# An antibody Fv against a YozE SAM-like domain-containing protein from Bacillales

Target sequence: MDFIRYDKKTNVYSPLVQQYLNYCKSHPEENDKPGDIYDRFYSFLTDLLGMDEREALEETAYWMNQVCDLMD

Starting Fv, numbered sequentially along each chain: VH: EVQLVQSGAEVKKPGASVKVSCKASGYTFRGYLIHWVRQAPGQGLEWIGGIFLFRGKIFYRRKFQGRVTMTADTSTSTVYMELSSLRSEDTAVYYCARDYRGTFAFGYWGQGTLVTVSS VL: DVQVTQSPSSLSASVGDRVTITCRSSESIDDSKPYHGLSWYLHKPGKAPQLLIYEISNRASGVPDRFSGSGSGTDFTLTISSLQPEDFATYYCQQTSGLSYTFGQGTKVEIK

Predicted structure:
């Protein structure tokens, strides 16, 4: 990977992505929600965690960019 | 390679509108923000706004709110910026730029489009 | 509104000189978040800006190691350890936070 934004020792994903993935393990109904995983993650941040929309967009953009950069 | 190719120079009269295009290639178009930045003669760089195709979110600097419209055409991987009610101080080189590897720095830039507003 | 102020506005230097440019943000940069940061650009007339430094201290791909960035909180520095002929340009810092992107006013580095 040509880009390192954070400490490699902690993970490729941000702590909030890890929190969401853990939430999904204990809430299988999450897989029934509309949209892709990024739409669901965004809604998790805004609706369940009460995160401000701008910050939720930043978190979601960061995850999408990391995945796209790995696939390129 | 990541490439951003902009439309050609424009000459406009005060009160008109201009629409500048930025055609992107070499990456996953939906996954990155595209920004617009301008530089007027003798002035510094000025961020105008950006577009994130995820949920169609558009962010304008307050100064430009009401005069700028940003749109995208995913079928052609092209972003547009339209600036209305042009004034002489809008004379500038306009750049589109893309995020650098998820850092939110502007790592890839178009070649620039000169917009001249003259009476 | 985050404001970003550069110092100096211009400087004169010779090839081989060590050059230091400072950047001050009106709000502290939370560098614990990967999408908050400060970046540096080089800009020459007739060319697009070029990213030099992202996330305060990381060199972008292809940027020579004579360029370095440092700082934290509100105060940041770009250093060119040995100025080269191609380094005469205008330099901009930029903060990124909250999907707001503010450039400093620029620092013009001129040949003495």
């Amino acid at each position: 990977m040509d880009f390192i934004r954070y400490d490699k020792k902690t993970n490729v994903y941000s702590p909030l992505v890890q929190q969401y993935l853990n939430y999904c393990k204990s809430h299988p109904e999450e897989n029934d929600k509309p949209g892709d995983i990024y739409d669901r993650f965004y809604s998790f941040l805004t609706d369940l965690l009460g995160m401000d929309e701008r910050e939720a967009l930043e978190e979601t953009a960061y995850w999408m960019n990391q995945v796209c950069d790995l696939m390129d | 390679e990541v490439q951003l190719v902009q439309s050609g120079a424009e000459v406009k009269k005060p009160g008109a509108s201009v629409k500048v295009s930025c055609k992107a290639s070499g990456y996953t178009f939906r996954g990155y923000l595209i920004h617009w930045v301008r530089q007027a003669p003798g002035q510094g760089l000025e961020w105008i706004g950006g577009i994130f195709l995820f949920r169609g979110k558009i962010f304008y600097r307050r100064k430009f709110q009401g005069r700028v419209t940003m749109t995208a055409d995913t079928s052609t991987s092209t972003v547009y910026m339209e600036l209305s009610s042009l004034r002489s101080e809008d004379t500038a080189v306009y750049y589109c730029a893309r995020d650098y590897r998820g850092t939110f720095a502007f790592g890839y830039w178009g070649q620039g489009t000169l917009v001249t507003v003259s009476s | 509104d985050v404001q970003v102020t550069q110092s100096p506005s211009s400087l004169s230097a010779s090839v081989g000189d060590r050059v230091t440019i400072t950047c001050r943000s009106s709000e502290s940069i939370d560098d614990s978040k990967p999408y908050h940061g400060l970046s540096w650009y080089l800009h020459k007339p007739g060319k697009a800006p070029q990213l030099l430094i992202y996330e305060i201290s990381n060199r972008a791909s292809g940027v020579p190691d004579r360029f370095s960035g440092s700082g934290s909180g509100t105060d940041f520095t770009l250093t060119i350890s040995s100025l080269q002929p191609e380094d005469f340009a205008t330099y901009y810092c930029q903060q990124t936070s909250g999907l707001s992107y503010t450039f400093g006013q620029g620092t013009k580095v001129e040949i003495k």

All structures and outcomes described here are computed predictions, and none has been checked by experiment.

## The VH loops

Step 1 combines VH R30->I with VL G98->S. The starting Fv cannot be placed reliably on the target, so neither old residue has assignable contacts. Predicted binding is essentially unchanged, and the placement stays uncertain. The starting design remains the template, the best design so far and the base for the next mutation.

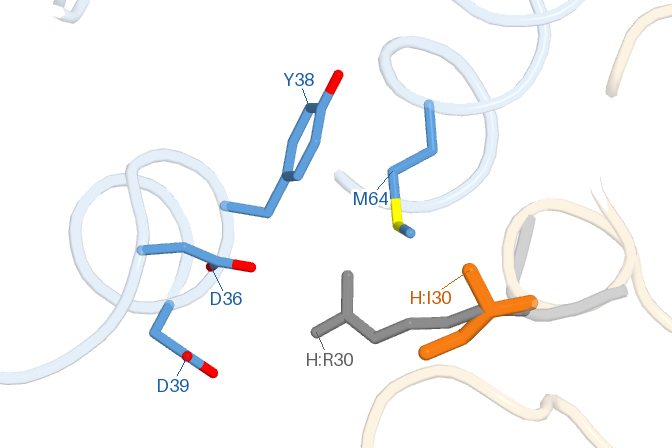
VH R30->I near target D36, Y38, D39 and M64, with the old side chain gray, the new one orange and target residues blue. Only one of the repeated predictions is pictured each time, with dashes for its possible hydrogen bonds; the text counts only contacts that most of the models share.

Step 2 makes VH R101->Y in CDR-H3, where the arginine's partners are likewise unknown. The variant is a poorer predicted binder and is dropped. No dependable structure is available to explain why.

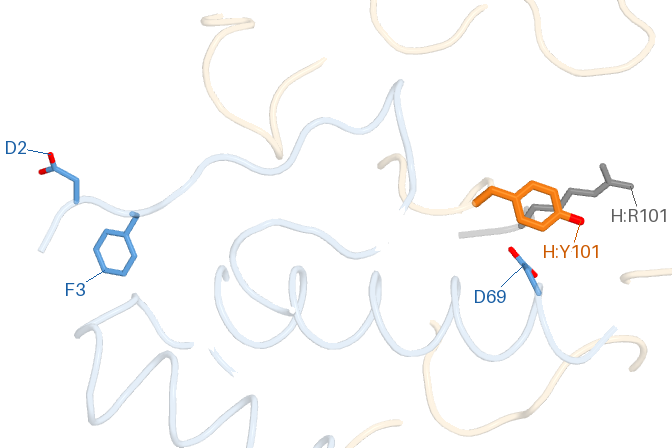
VH R101->Y with target D2, F3 and D69.

Step 3 introduces VH I58->P in CDR-H2, again with no defined contacts beforehand. The modelled interaction gets stronger, and this variant becomes the template. The Fv now adopts a definite position, although the proline has no consistent target partner. Its ring restricts the backbone, so it may help by shaping the loop.

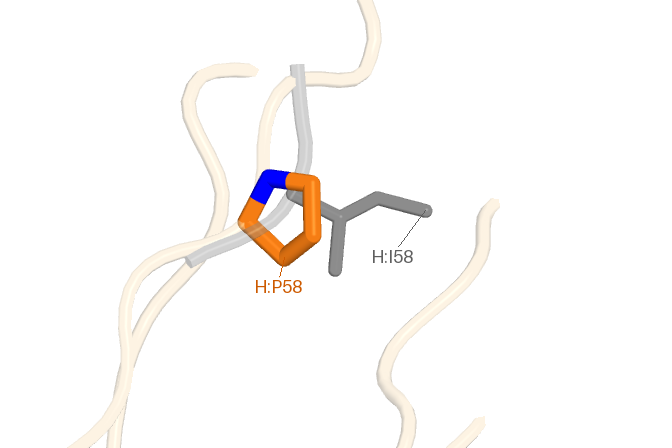
VH I58->P, with no target residue near enough to be drawn.

Step 4 is VH Y32->R in CDR-H1. The tyrosine rests against target N65 and C68 and hydrogen-bonds to target D72 and the D69 backbone. The mutation is predicted to diminish binding, so tyrosine stays. With arginine the placement becomes uncertain again, suggesting that a flexible cation cannot replace the ring, even beside acidic residues.

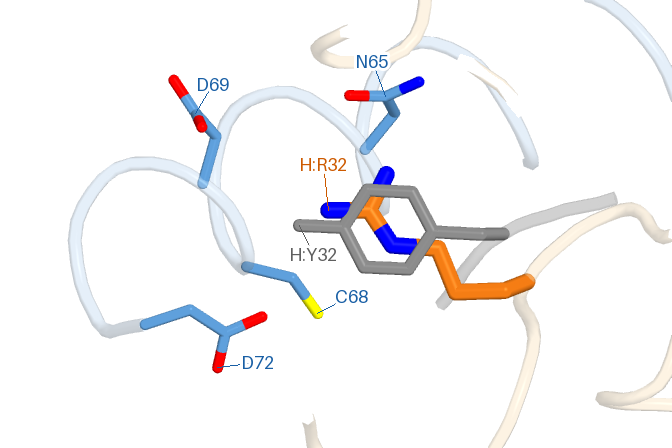
VH Y32->R laid onto the earlier design's pose, with target N65, C68, D69 and D72.

## CDR-H3 and the VL loops

Step 5 pairs VH Y100->S with VL G98->K. The tyrosine only grazes target N65, and the glycine has no lasting contact. Predicted binding holds level, and the template is retained. Neither new residue engages the target. Elsewhere, gains such as a salt bridge from VL K33 to target E58 may offset losses such as the contact of VH R30 with target M64.

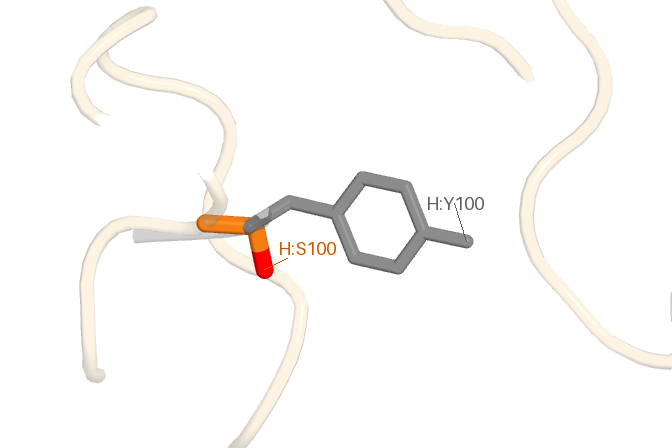
VH Y100->S, with no target residue within drawing range.

Step 6 makes VL P34->L in CDR-L1, where proline lies against target Y6 and Y62. The result is a predicted loss, and proline is kept. Leucine exchanges target Y6 for E58, while the backbones of VH G102 and VH T103 lose their hydrogen bonds to target N65. The compact proline probably fits the aromatic patch without displacing neighboring loops.

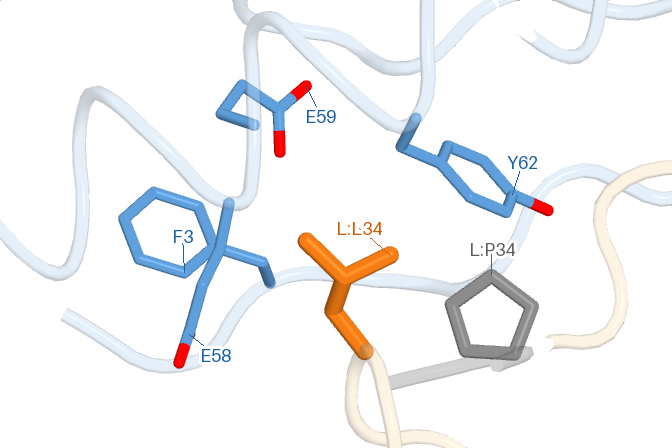
VL P34->L with target F3, E58, E59 and Y62, the old binder laid onto the new pose.

Step 7 joins VH D99->P to VL L99->E. The aspartate hydrogen-bonds to target N65, and the leucine leans on target R54 and E58. Together the mutations are predicted to boost binding greatly, and both enter the template.

VH P99 merely brushes target N65, while the VL E99 backbone hydrogen-bonds to target R54. VL Y101 gains a hydrogen bond to target E58, although VH G31 and VH Y32 lose theirs to target N65 and D72, respectively. Proline may stiffen CDR-H3 and glutamate may complement the target arginine's charge, but this step cannot separate their effects.

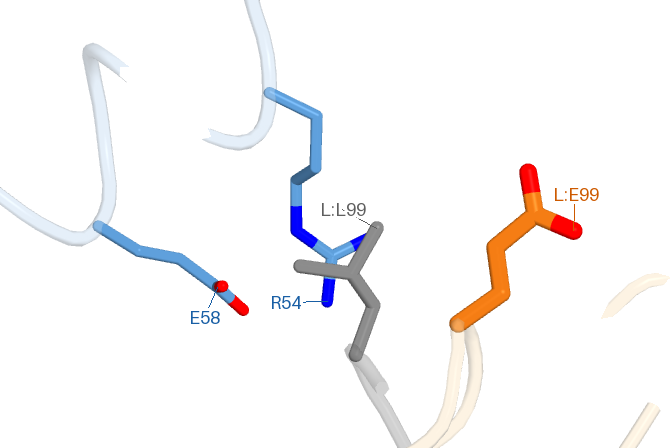
VL L99->E with target R54 and E58.

## CDR-H1 and the base of CDR-H3

Step 8 tests VH G31->E with VH R98->S. The glycine skims target A61, M64, N65 and C68, while the arginine has no regular target partner. The modelled interaction gets much weaker, and the pair is discarded. VH E31 meets target M64, but VH T28, R30 and Y32 lose packing along that helix, and VH F54 picks up target Y38 and D39. Crowding by glutamate or lost loop support from arginine could be responsible.

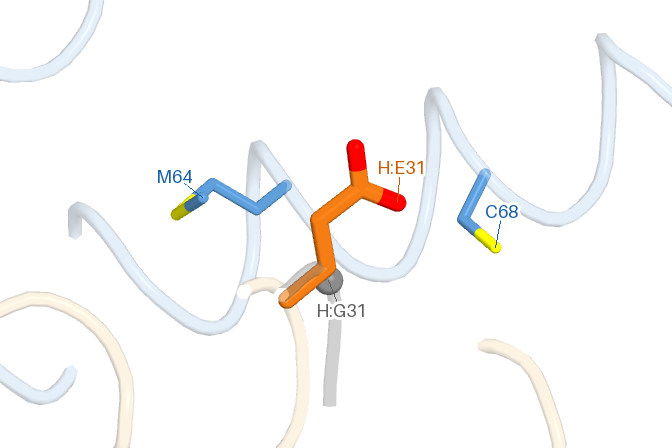
VH G31->E with target M64 and C68.

Step 9 combines VH Y32->V, which removes the ring lying on target N65 and C68, with VH R98->H at the same noncontacting arginine. A large predicted loss follows, so the template stands. Valine hardly reaches target N65, histidine finds no target partner, and VH R30 loses its salt bridge to target D39. The result fits a need for the ring, though either mutation could contribute.

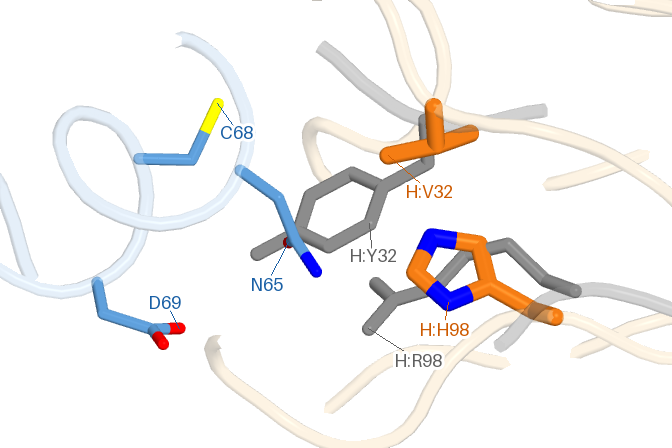
VH Y32->V and VH R98->H with target N65, C68 and D69.

Step 10 makes VH P99->E and VH R101->T. The proline is in marginal contact with target N65, and the arginine lies against target D69. The pair is predicted to destabilize the complex and is set aside. Yet glutamate hydrogen-bonds to target N65 and threonine to target D69, so the contacts do not explain the outcome. Lost rigidity or added negative charge near an acidic surface might.

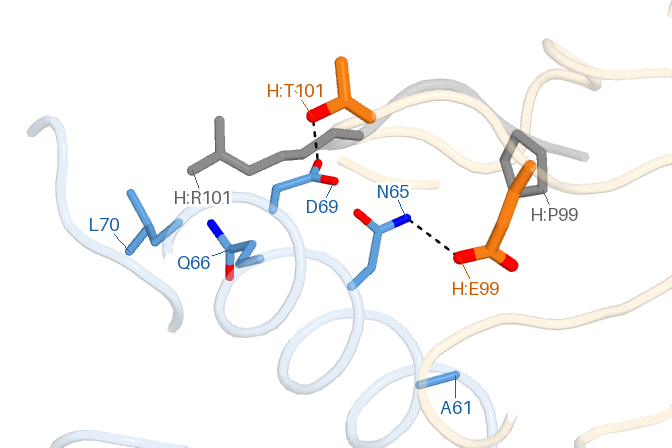
VH R101->T and VH P99->E with target A61, N65, Q66, D69 and L70.

Step 11 is VH L33->N, at a leucine that just reaches target A61. The modelled interaction is about as strong as before, and the mutation is not adopted. Asparagine keeps the same faint contact. VH Y32 and VH R101 add polar links to target D69, with no evident net benefit.

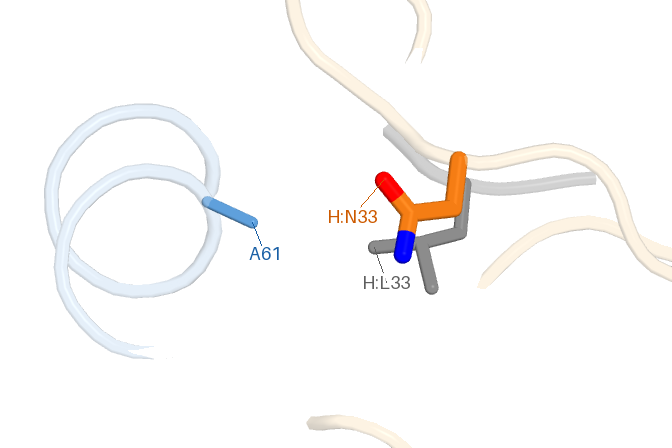
VH L33->N beside target A61.

## Around the target's R54 to L70 stretch

Step 12 brings together VH R98->K and VL D31->E, at residues that both lack persistent target contacts. The variant is a far poorer predicted binder and is not kept. Lysine forms a salt bridge with target D69, while glutamate stays unengaged. VH R55 leaves target L57, and VH F54 again meets target Y38 and D39. Preserving charge apparently does not ensure that the loops sit as before.

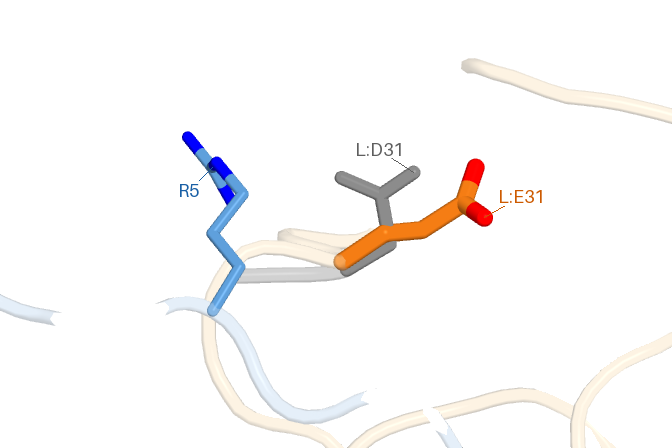
VL D31->E with target R5.

Step 13 applies VL G98->S and the reversal VL E99->L. The glycine lightly touches target R54, to which the glutamate's backbone is hydrogen-bonded. Predicted binding diminishes sharply, and the template stays. Serine grazes target R54 and E58, while leucine rests on both and bonds to the latter through its backbone. However, VH F52 and VH F59 lose target R54, and VL Y101 loses its bond to target E58. Read with step 7, this suggests that VL E99 matters, although it is never changed alone.

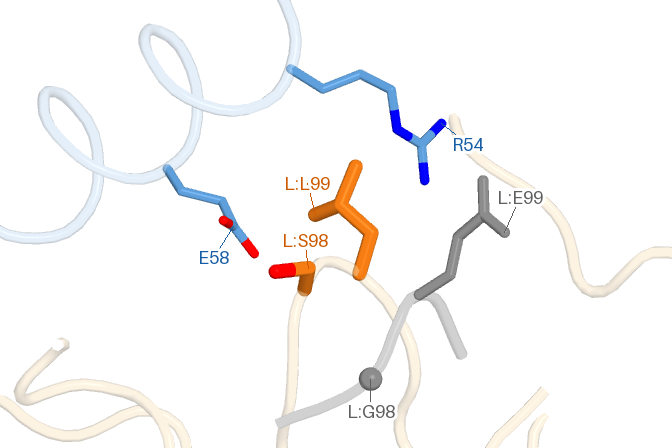
VL E99->L and VL G98->S with target R54 and E58, the old binder laid onto the new pose.

Step 14 couples VH G31->A, at the glycine skimming the target helix, with VH R101->Y, at the arginine on target D69. The modelled interaction gets weaker, and neither is carried forward. Alanine fits against target M64 and C68, and tyrosine still contacts target D69, so no lost packing accounts for the result. Removing a positive charge beside that aspartate is one plausible cost.

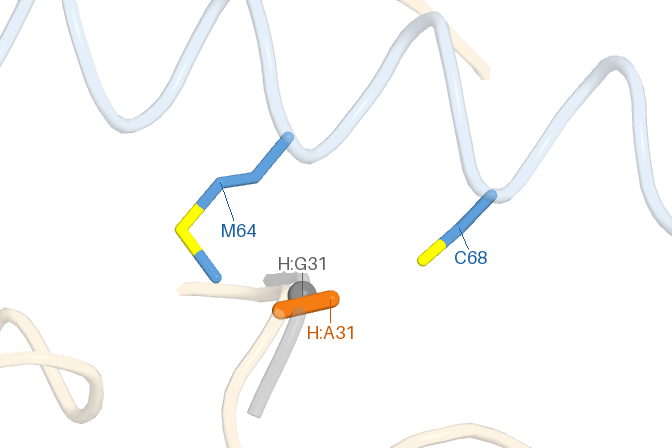
VH G31->A with target M64 and C68.

Step 15 makes VH R30->Y and VH F104->Y. The arginine forms salt bridges with target D36 and D39 and touches M64, while the phenylalanine nestles against target E58, A61 and Y62. The predicted loss is large, and both old residues stay. VH Y30 keeps only target M64, and VH Y104 trades its packing for a hydrogen bond to the target E58 backbone. VH F54 again meets target Y38 and D39. Lost charge pairing and a poorly accommodated hydroxyl are both possible causes.

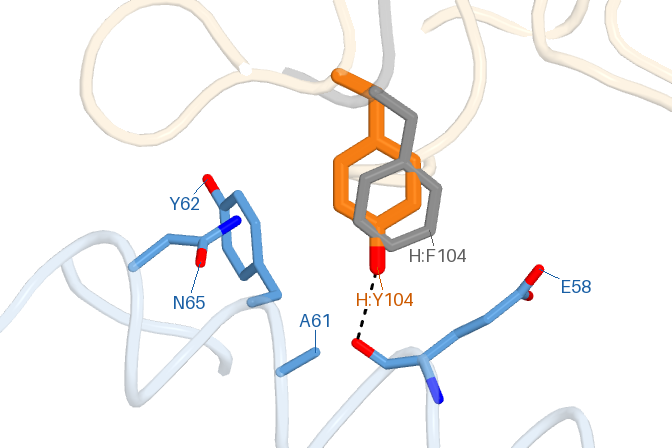
VH F104->Y with target E58, A61, Y62 and N65.

Step 16 combines VH L33->N with VH Y100->H. The leucine grazes target A61, and the tyrosine has no stable contact in this template. The pair is predicted to stabilize the complex and is adopted. Asparagine stays near target A61, histidine brushes target N65, and VH F54 gains packing on target A61. Since VH L33->N alone is neutral, the gain probably comes from histidine, by itself or in concert with asparagine.

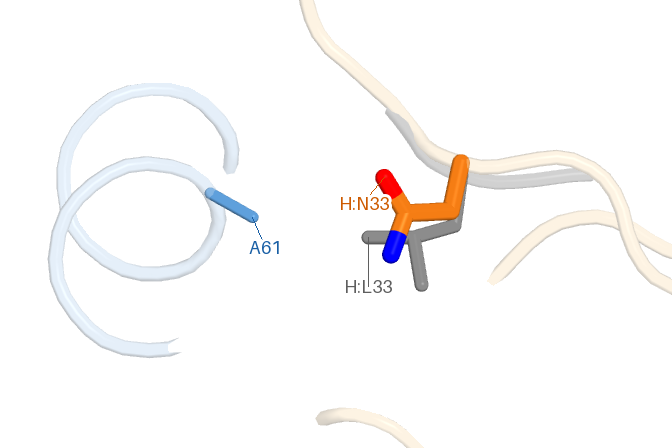
VH L33->N with target A61.

## The interface as a whole

The best design overall comes from step 16. It carries VH L33->N, VH I58->P, VH D99->P, VH Y100->H and VL L99->E, and is a far better predicted binder than the start, with a confidently modelled interface.

Final Fv: VH: EVQLVQSGAEVKKPGASVKVSCKASGYTFRGYNIHWVRQAPGQGLEWIGGIFLFRGKPFYRRKFQGRVTMTADTSTSTVYMELSSLRSEDTAVYYCARPHRGTFAFGYWGQGTLVTVSS VL: DVQVTQSPSSLSASVGDRVTITCRSSESIDDSKPYHGLSWYLHKPGKAPQLLIYEISNRASGVPDRFSGSGSGTDFTLTISSLQPEDFATYYCQQTSGESYTFGQGTKVEIK

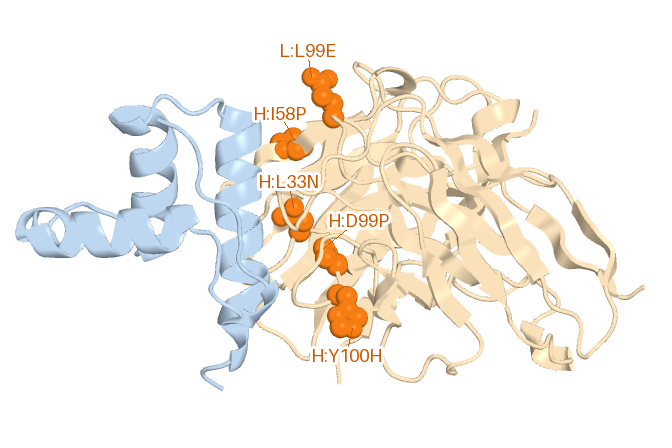
The whole final complex, with the target pale blue, the binder pale orange and side chains that differ from the start as orange spheres.

The predictions favor rings along the target's R54 to L70 stretch. VH F52, F54, F59 and F104 cover the surface from target R54 to M64, VH Y32 lies on target N65 and C68, and VL P34 and VL Y35 meet target Y62. The backbones of VH G31, G102 and T103 hydrogen-bond to target N65, a close approach that probably suits glycine at VH position 31.

Around this core, they favor complementary charges: VH R30 for target D36 and D39, VH R101 for target D69, VL K33 for target E55 and E59, VL E55 for target K8, and probably VL E99 near target R54. VH P58, and less certainly VH R98, P99 and H100, appear to help with little direct contact, perhaps by shaping the loops.

The predictions argue against replacing VH Y32 with arginine or VL P34 with leucine. Paired mutations also caution against enlarging VH G31, adding a hydroxyl to VH F104, or giving up VH R30, R98 or R101. A new hydrogen bond or salt bridge does not by itself bring a predicted gain, particularly when existing packing is lost.